# Substitutions in a minibinder against kinesin light chain

The target was kinesin light chain from Rotaria.

Target sequence: MKNYSKALENFEEALAIRQKTLRETHPNRAITYSDIGDVHRLMGNYERALSFHRKALDIQENVQCNPLGCATTYTNLGETYRQMKDYSSALTYFQKGLEIREKKLPKNHPDLAVIYHNMEKLYLSTRQYSMAMKNIQQALEIAQKKLPSNHPHLLDYRKTFEEIQKNL

Starting binder sequence: MTAEELAEELERLLREGFPSLEFRIFLFDDGSVVVYFGDGGPINYSFDELARTVAMMRRDARERRERDRNQ

Here is the predicted structure of the unmutated complex.
Amino acid sequence: MKNYSKALENFEEALAIRQKTLRETHPNRAITYSDIGDVHRLMGNYERALSFHRKALDIQENVQCNPLGCATTYTNLGETYRQMKDYSSALTYFQKGLEIREKKLPKNHPDLAVIYHNMEKLYLSTRQYSMAMKNIQQALEIAQKKLPSNHPHLLDYRKTFEEIQKNL
Amino acid sequence: MTAEELAEELERLLREGFPSLEFRIFLFDDGSVVVYFGDGGPINYSFDELARTVAMMRRDARERRERDRNQ
């Protein structure tokens, strides 16, 4: 994986620099841990992905008290568990992310659509097509009102909606 | 255009059209592209999907420039 190796090298180099110049719990370390976790998930290294996302979460919960950052990390944990086929853990973490974003963001905020789309992928992975359809329709409703017609998320949600429709 | 050229053009168009959007683009040997928008799953583009998406976004950018000049 050409781009994964280079991306991982860059993030690990940034982490090493931050470890020498910043406290272990500094906010920039949380961002770097999350990025490394994402690359590991894309590579299929799920246990390392979980480890790095948990390090980011520890900083966000216990040092920064950053609810929206926690919501992002919960969503990344949820997606990692979904790819591991641990669907109950995945749902738990997606719901945690959704609860925070519903509390902190307006009802039709595009970041809510992202979580609905993640939950749709979970329900699709478990062949619950009615629940998948419900969630992608919620994502589309927000995105159609708030995003321009050429926005990559809106294009992706429309494609996914059509694909689920064919399976019903 | 090559997959690399299309991925670079997609990056440029996304940064120009959506300056607050955070994303990362990964190019694979088979010419497929994955775009990662932070806390969601990736969006996968085959070569053909990438080419069509870039073409559509270039047309939108051109039409926007023409409207701005006519004002």

All structures and outcomes reported here were computed predictions, and none was tested by experiment.

## Valine in place of Leu14 and arginine in place of Phe26

The design with valine in place of binder Leu14 and arginine in place of Phe26 looked like a step backward in predicted binding from the starting sequence, which served as the reference. Position 14 lay in the first helix and position 26 in the first strand. Neither binder could be placed reliably on the target, so contacts offered no explanation.

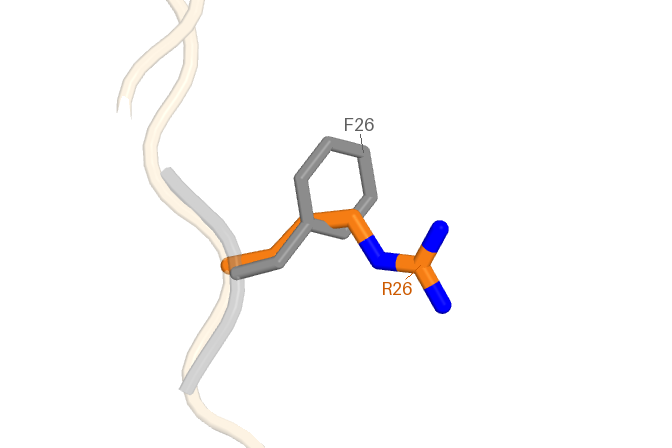
Arginine in place of Phe26, with the old binder laid onto the new pose, the old side chain gray and the new one orange; target residues, blue in close-ups, were too distant to draw. Dashes in these pictures mark polar contacts in a single prediction; the text follows the consensus of the predictions, so the two can differ.

## Lysine in place of Phe28

Lysine in place of Phe28, in the binder's first strand, made predicted binding no different. The binding mode was uncertain with either the aromatic ring or the charged chain, and the reference was kept.

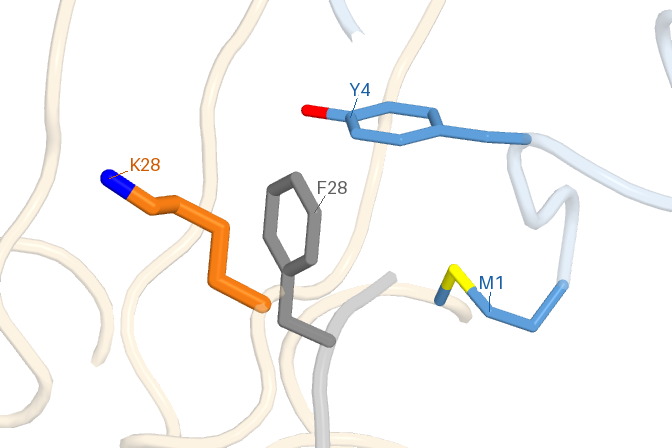
Lysine in place of Phe28, with target Met1 and Tyr4.

## Leucine in place of Asp60

Leucine in place of Asp60 seemed to hurt modelled binding. It removed a negative charge from the binder's second helix, but without a dependable pose the loss could not be traced to any contact.

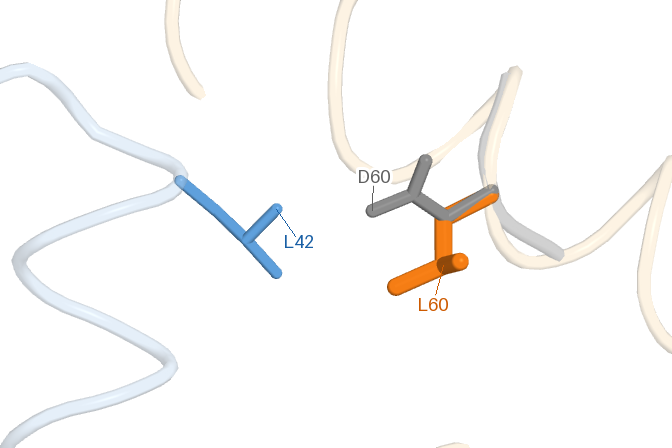
Leucine in place of Asp60, with target Leu42 and the old binder laid onto the new pose.

## Aspartate in place of Leu14 and lysine in place of Glu49

Predicted binding with aspartate in place of Leu14 and lysine in place of Glu49 worsened. The pair added a charge to the binder's first helix and reversed one in its second. The placement remained unresolved, and neither substitution could be blamed individually.

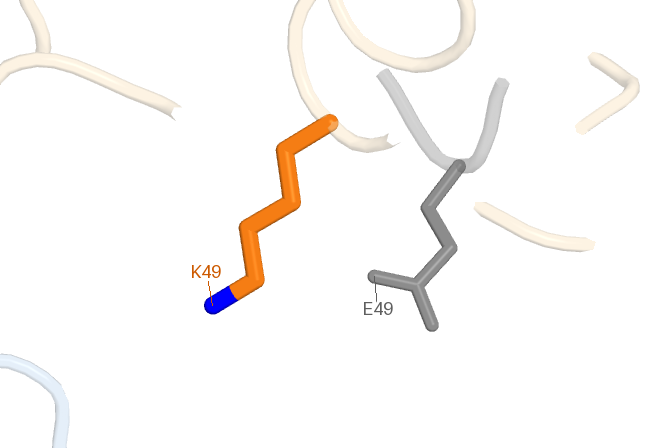
Lysine in place of Glu49, with the old binder laid onto the new pose and no target residue near enough to draw.

## Tryptophan in place of Phe28

Once tryptophan was introduced in place of binder Phe28, the computed interaction weakened. The larger ring did not settle the binder into a definite position, leaving no reliable contacts to interpret.

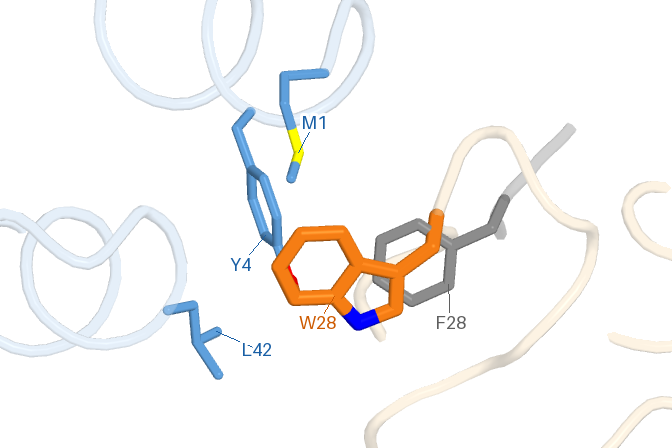
Tryptophan in place of Phe28, with target Met1, Tyr4 and Leu42.

## Tyrosine in place of Phe28

The variant with tyrosine in place of binder Phe28 was predicted to bind less tightly than the reference. Tyrosine added only a hydroxyl to the ring, and the uncertain pose did not show why that mattered. The starting sequence remained the reference.

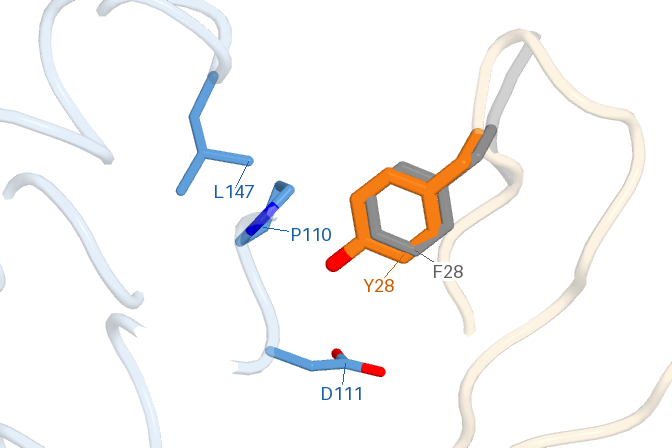
Tyrosine in place of Phe28, with target Pro110, Asp111 and Leu147 and the old binder laid onto the new pose.

## Leucine in place of Tyr36 and tyrosine in place of Met57

The design with leucine in place of Tyr36 and tyrosine in place of Met57 looked like a large improvement in predicted binding. The binder now adopted a well-defined pose. Leu36, in its second strand, rested against target Asp38 and Leu42. Tyr57, in its second helix, lay against target Asn150 and hydrogen-bonded to that residue's backbone.

The smaller leucine may have fitted the target helix better, while tyrosine supplied a hydrogen-bond donor that methionine lacked. Neither substitution was tested alone, so the gain belonged to the pair. Both were carried forward in the new reference.

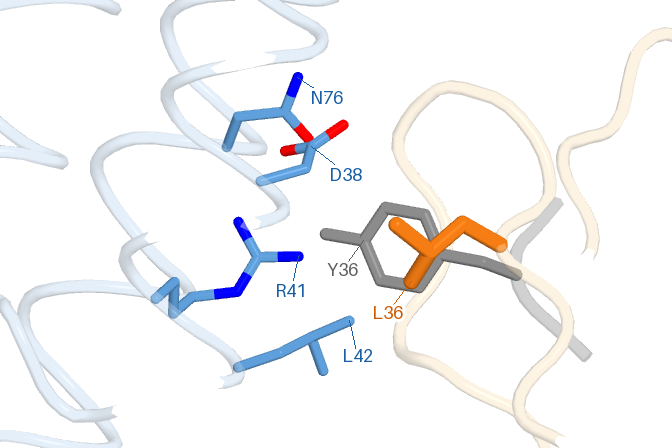
Leucine in place of Tyr36, with target Asp38, Arg41, Leu42 and Asn76.

## Glycine in place of Asp30 and glutamine in place of Met56

Glycine in place of Asp30, together with glutamine in place of Met56, made predicted binding weaker. Asp30, in a binder loop, had only grazed target Lys2, whereas Met56, in the second helix, had packed against target Leu155. Neither replacement held a stable contact. Loss of nonpolar packing was a plausible cause, although a more flexible loop could also have contributed.

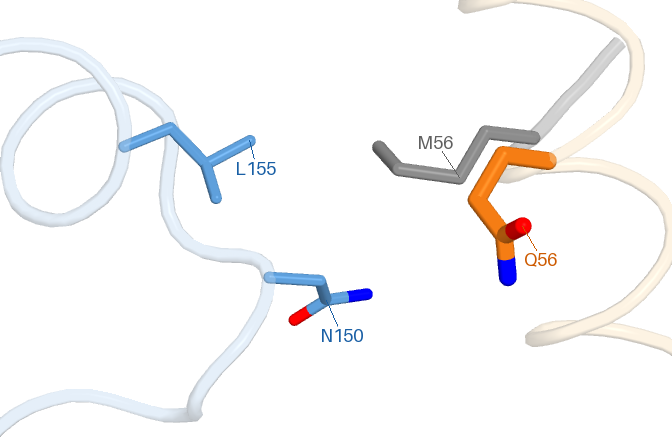
Glutamine in place of Met56, with target Asn150 and Leu155.

## Serine in place of Met56

Serine in place of binder Met56 appeared to impair modelled binding. The contact with target Leu155 disappeared again, this time with no second substitution involved. Serine was probably too short and too polar to cover that leucine.

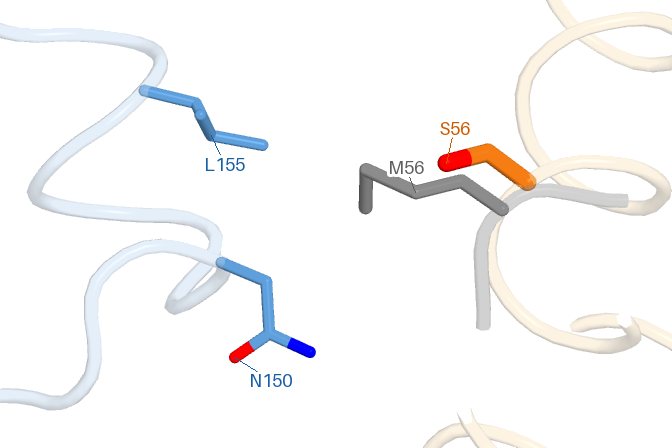
Serine in place of Met56, with target Asn150 and Leu155.

## Isoleucine in place of Phe18

Computed binding with isoleucine in place of Phe18 declined. From a binder loop, the phenylalanine had spanned target Asn150, His151 and Pro152, of which isoleucine reached only Asn150. The pose shifted: target His153 gained a hydrogen bond from the backbone of binder Gly41 and packing from Ile43, while binder Leu36 left target Asp38 and binder Asp39 left target Thr72 and Thr75. A broad, flat ring apparently suited this target loop better than a branched chain.

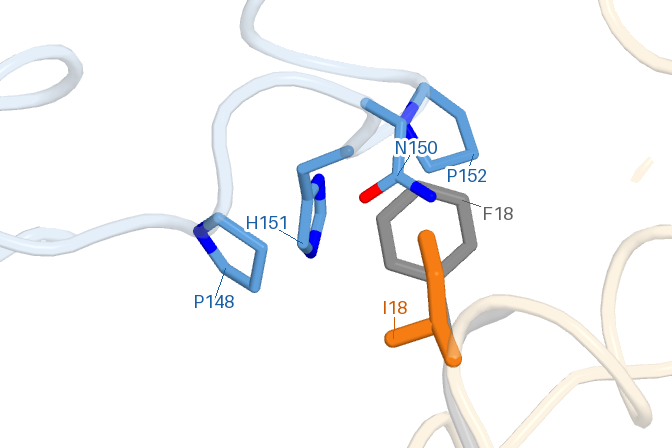
Isoleucine in place of Phe18, with target Pro148, Asn150, His151 and Pro152 and the old binder laid onto the new pose.

## Histidine in place of Met56

Once histidine stood in place of binder Met56, the predicted interaction weakened. Packing against target Leu155 gave way to a glancing contact with Asn150, and the backbone of binder Gly41 lost a hydrogen bond to target Asn118. As with glutamine and serine, a polar side chain seemed a poor partner for the leucine.

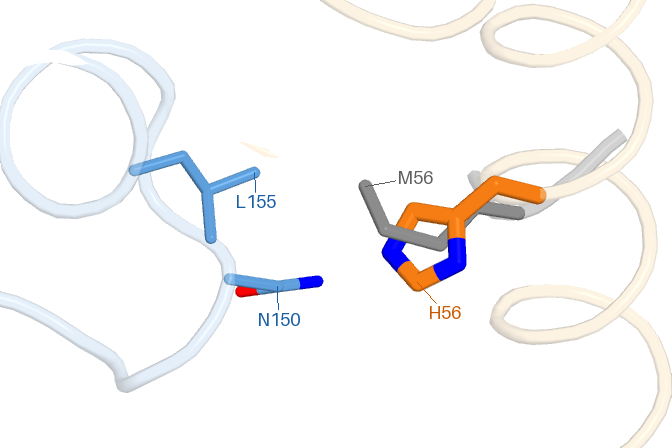
Histidine in place of Met56, with target Asn150 and Leu155.

## Asparagine in place of Ser32

The variant with asparagine in place of Ser32 was expected to bind about as tightly as the reference. Serine, in the binder's second strand, had hydrogen-bonded to target Lys2, and asparagine made no lasting contact. That bond therefore seemed to contribute little, as is common where water competes for polar groups. The substitution was not retained.

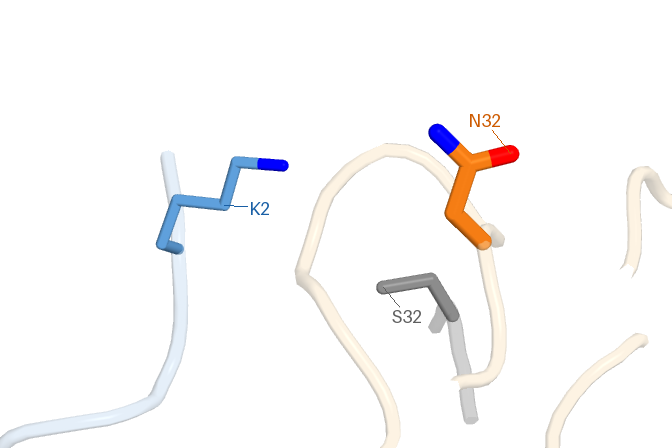
Asparagine in place of Ser32, with target Lys2.

## Tyrosine in place of Asn44

The design with tyrosine in place of Asn44 looked like an improvement in predicted binding. Asparagine, in the binder's third strand, had made no persistent contact, whereas tyrosine reached target Leu42. The added nonpolar packing presumably outweighed two losses: the contact of binder Leu36 with target Asp38, and a hydrogen bond from the backbone of binder Asp39 to target Asn118. This design became the reference.

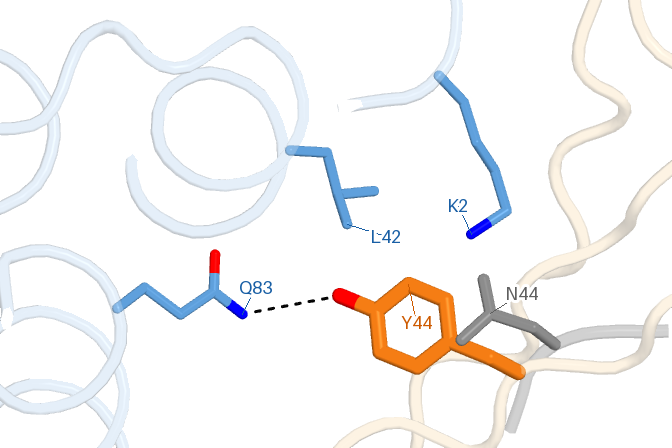
Tyrosine in place of Asn44, with target Lys2, Leu42 and Gln83.

## Arginine in place of Ile43

Arginine in place of Ile43 made predicted binding far weaker. Isoleucine, in the binder's third strand, had nestled against target Pro152, His153 and Asp156. Arginine held none of these, even the oppositely charged aspartate. The pose moved, separating binder Leu14 from target Pro152 and binder Arg24 from target Phe11, and breaking the salt bridge between binder Glu49 and target Lys159. A compact nonpolar residue here probably helped seat the whole binder.

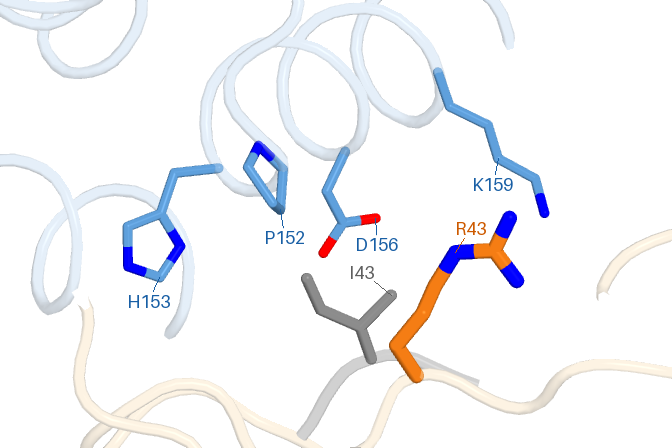
Arginine in place of Ile43, with target Pro152, His153, Asp156 and Lys159.

## Aspartate in place of Pro42

Aspartate in place of Pro42, in a binder loop, seemed to help modelled binding. Proline had leaned on target Glu79, while aspartate formed a salt bridge with target Arg41. Binder Leu36 also regained its contact with target Asp38. The pairing of opposite charges was the likely source of the gain, and Asp42 joined Leu36, Tyr44 and Tyr57 in the reference.

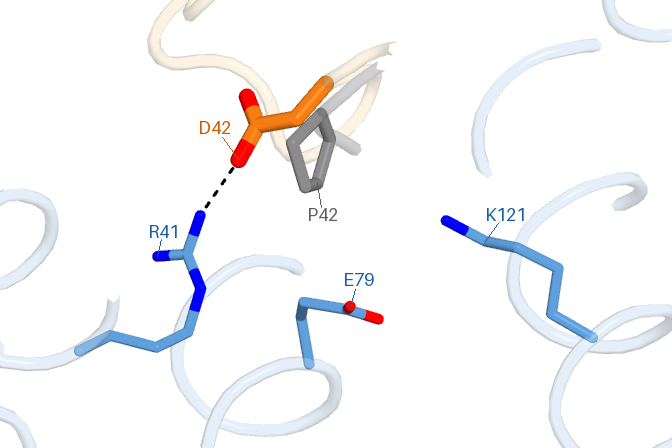
Aspartate in place of Pro42, with target Arg41, Glu79 and Lys121.

## Serine in place of both Phe18 and Gly38

Predicted binding with serine in place of both Phe18 and Gly38 worsened sharply. Binder loop position 38 only brushed target Thr72 before and after, but Ser18 lost all the ring's packing against target Asn150, His151 and Pro152. Binder Phe26, Phe28 and Asp29 also lost packing against target Leu8, Lys2 and Asn3, respectively. The earlier isoleucine result pointed to the missing ring, although a cost from replacing the flexible glycine could not be excluded.

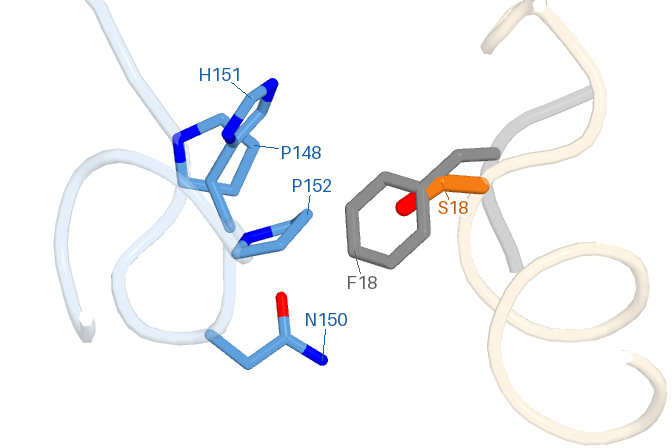
Serine in place of Phe18, with target Pro148, Asn150, His151 and Pro152.

## Methionine in place of Arg24 and leucine in place of Met56

Once methionine was introduced in place of Arg24 and leucine in place of Met56, the computed interaction persisted essentially unaltered. Met24, in the binder's first strand, kept arginine's contact with target Phe11 and added one with Asp35. Binder Leu56 only skimmed target Leu155, where methionine had packed. Both substitutions may have been neutral, or a gain may have offset a loss. The reference was unchanged.

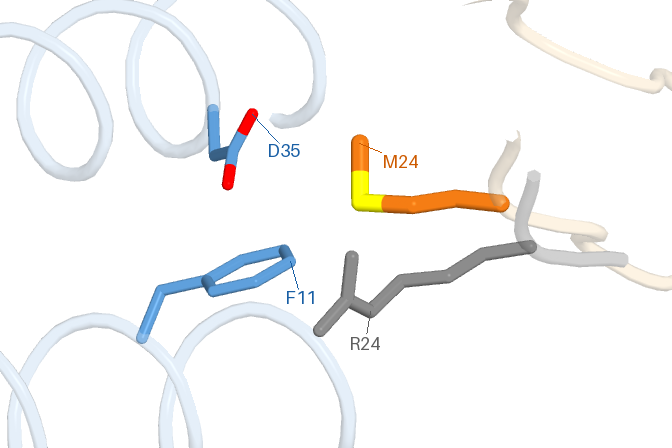
Methionine in place of Arg24, with target Phe11 and Asp35.

## Leucine in place of Asp39

The variant with leucine in place of Asp39 was predicted to bind less tightly than the reference. This binder loop aspartate had sat near the like charge of target Asp111. Leucine removed that pairing, and its backbone hydrogen-bonded to target Arg101.

Elsewhere, however, binder Phe26 exchanged target Leu8 and Phe11 for Tyr4, the backbone of binder Leu27 lost a hydrogen bond to target Ser5, and binder Glu49 approached the like charge of target Glu163. These changes may have cost more than the local relief provided.

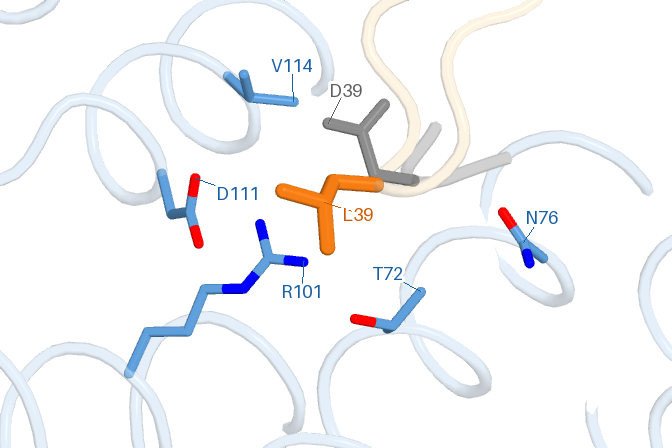
Leucine in place of Asp39, with target Thr72, Asn76, Arg101, Asp111 and Val114.

## The combination of Leu36, Asp42, Tyr44 and Tyr57

The best design carried leucine in place of Tyr36, aspartate in place of Pro42, tyrosine in place of Asn44 and tyrosine in place of Met57. It ranked far above the starting sequence, and its interface was predicted with confidence.

Final binder sequence: MTAEELAEELERLLREGFPSLEFRIFLFDDGSVVVLFGDGGDIYYSFDELARTVAMYRRDARERRERDRNQ

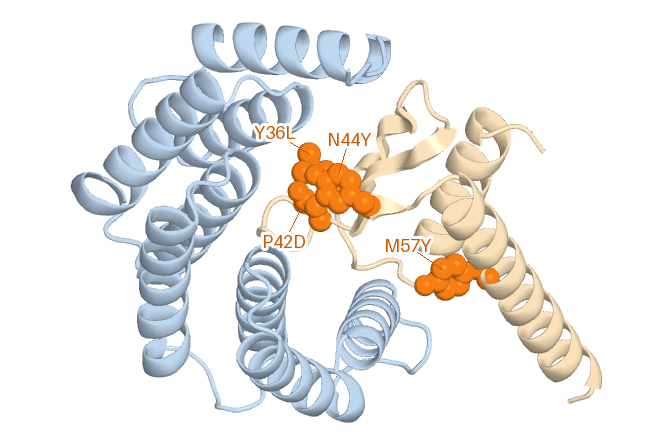
The whole final complex, with the target pale blue, the binder pale orange and the side chains that differed from the start as orange spheres.

The predictions favored nonpolar and aromatic coverage of the target from Asn150 to Asp156. On the binder, this meant a ring at position 18, a compact hydrophobic residue at 43 and methionine at 56, where leucine was tolerated alongside Met24. Tyr57, favored jointly with Leu36, added a hydrogen bond to this stretch, and binder Glu49 paired with nearby target Lys159.

At the target helix bearing Asp38, Arg41 and Leu42, the predictions favored binder Leu36 for packing and a negative charge at binder position 42. Tyr44 also helped, although its contact with target Leu42 was not a steady feature of the final model. Near the target's N terminus, binder Phe26 and Phe28 supplied aromatic packing, while Leu27 and Asp29 made backbone hydrogen bonds.

The predictions disfavored removing the ring at binder position 18, arginine at 43, polar residues at 56 and leucine at 39, even though the last relieved an apparent repulsion. Tryptophan or tyrosine at 28 and leucine at 60 also fared worse, but were examined only before the binder had a defined pose.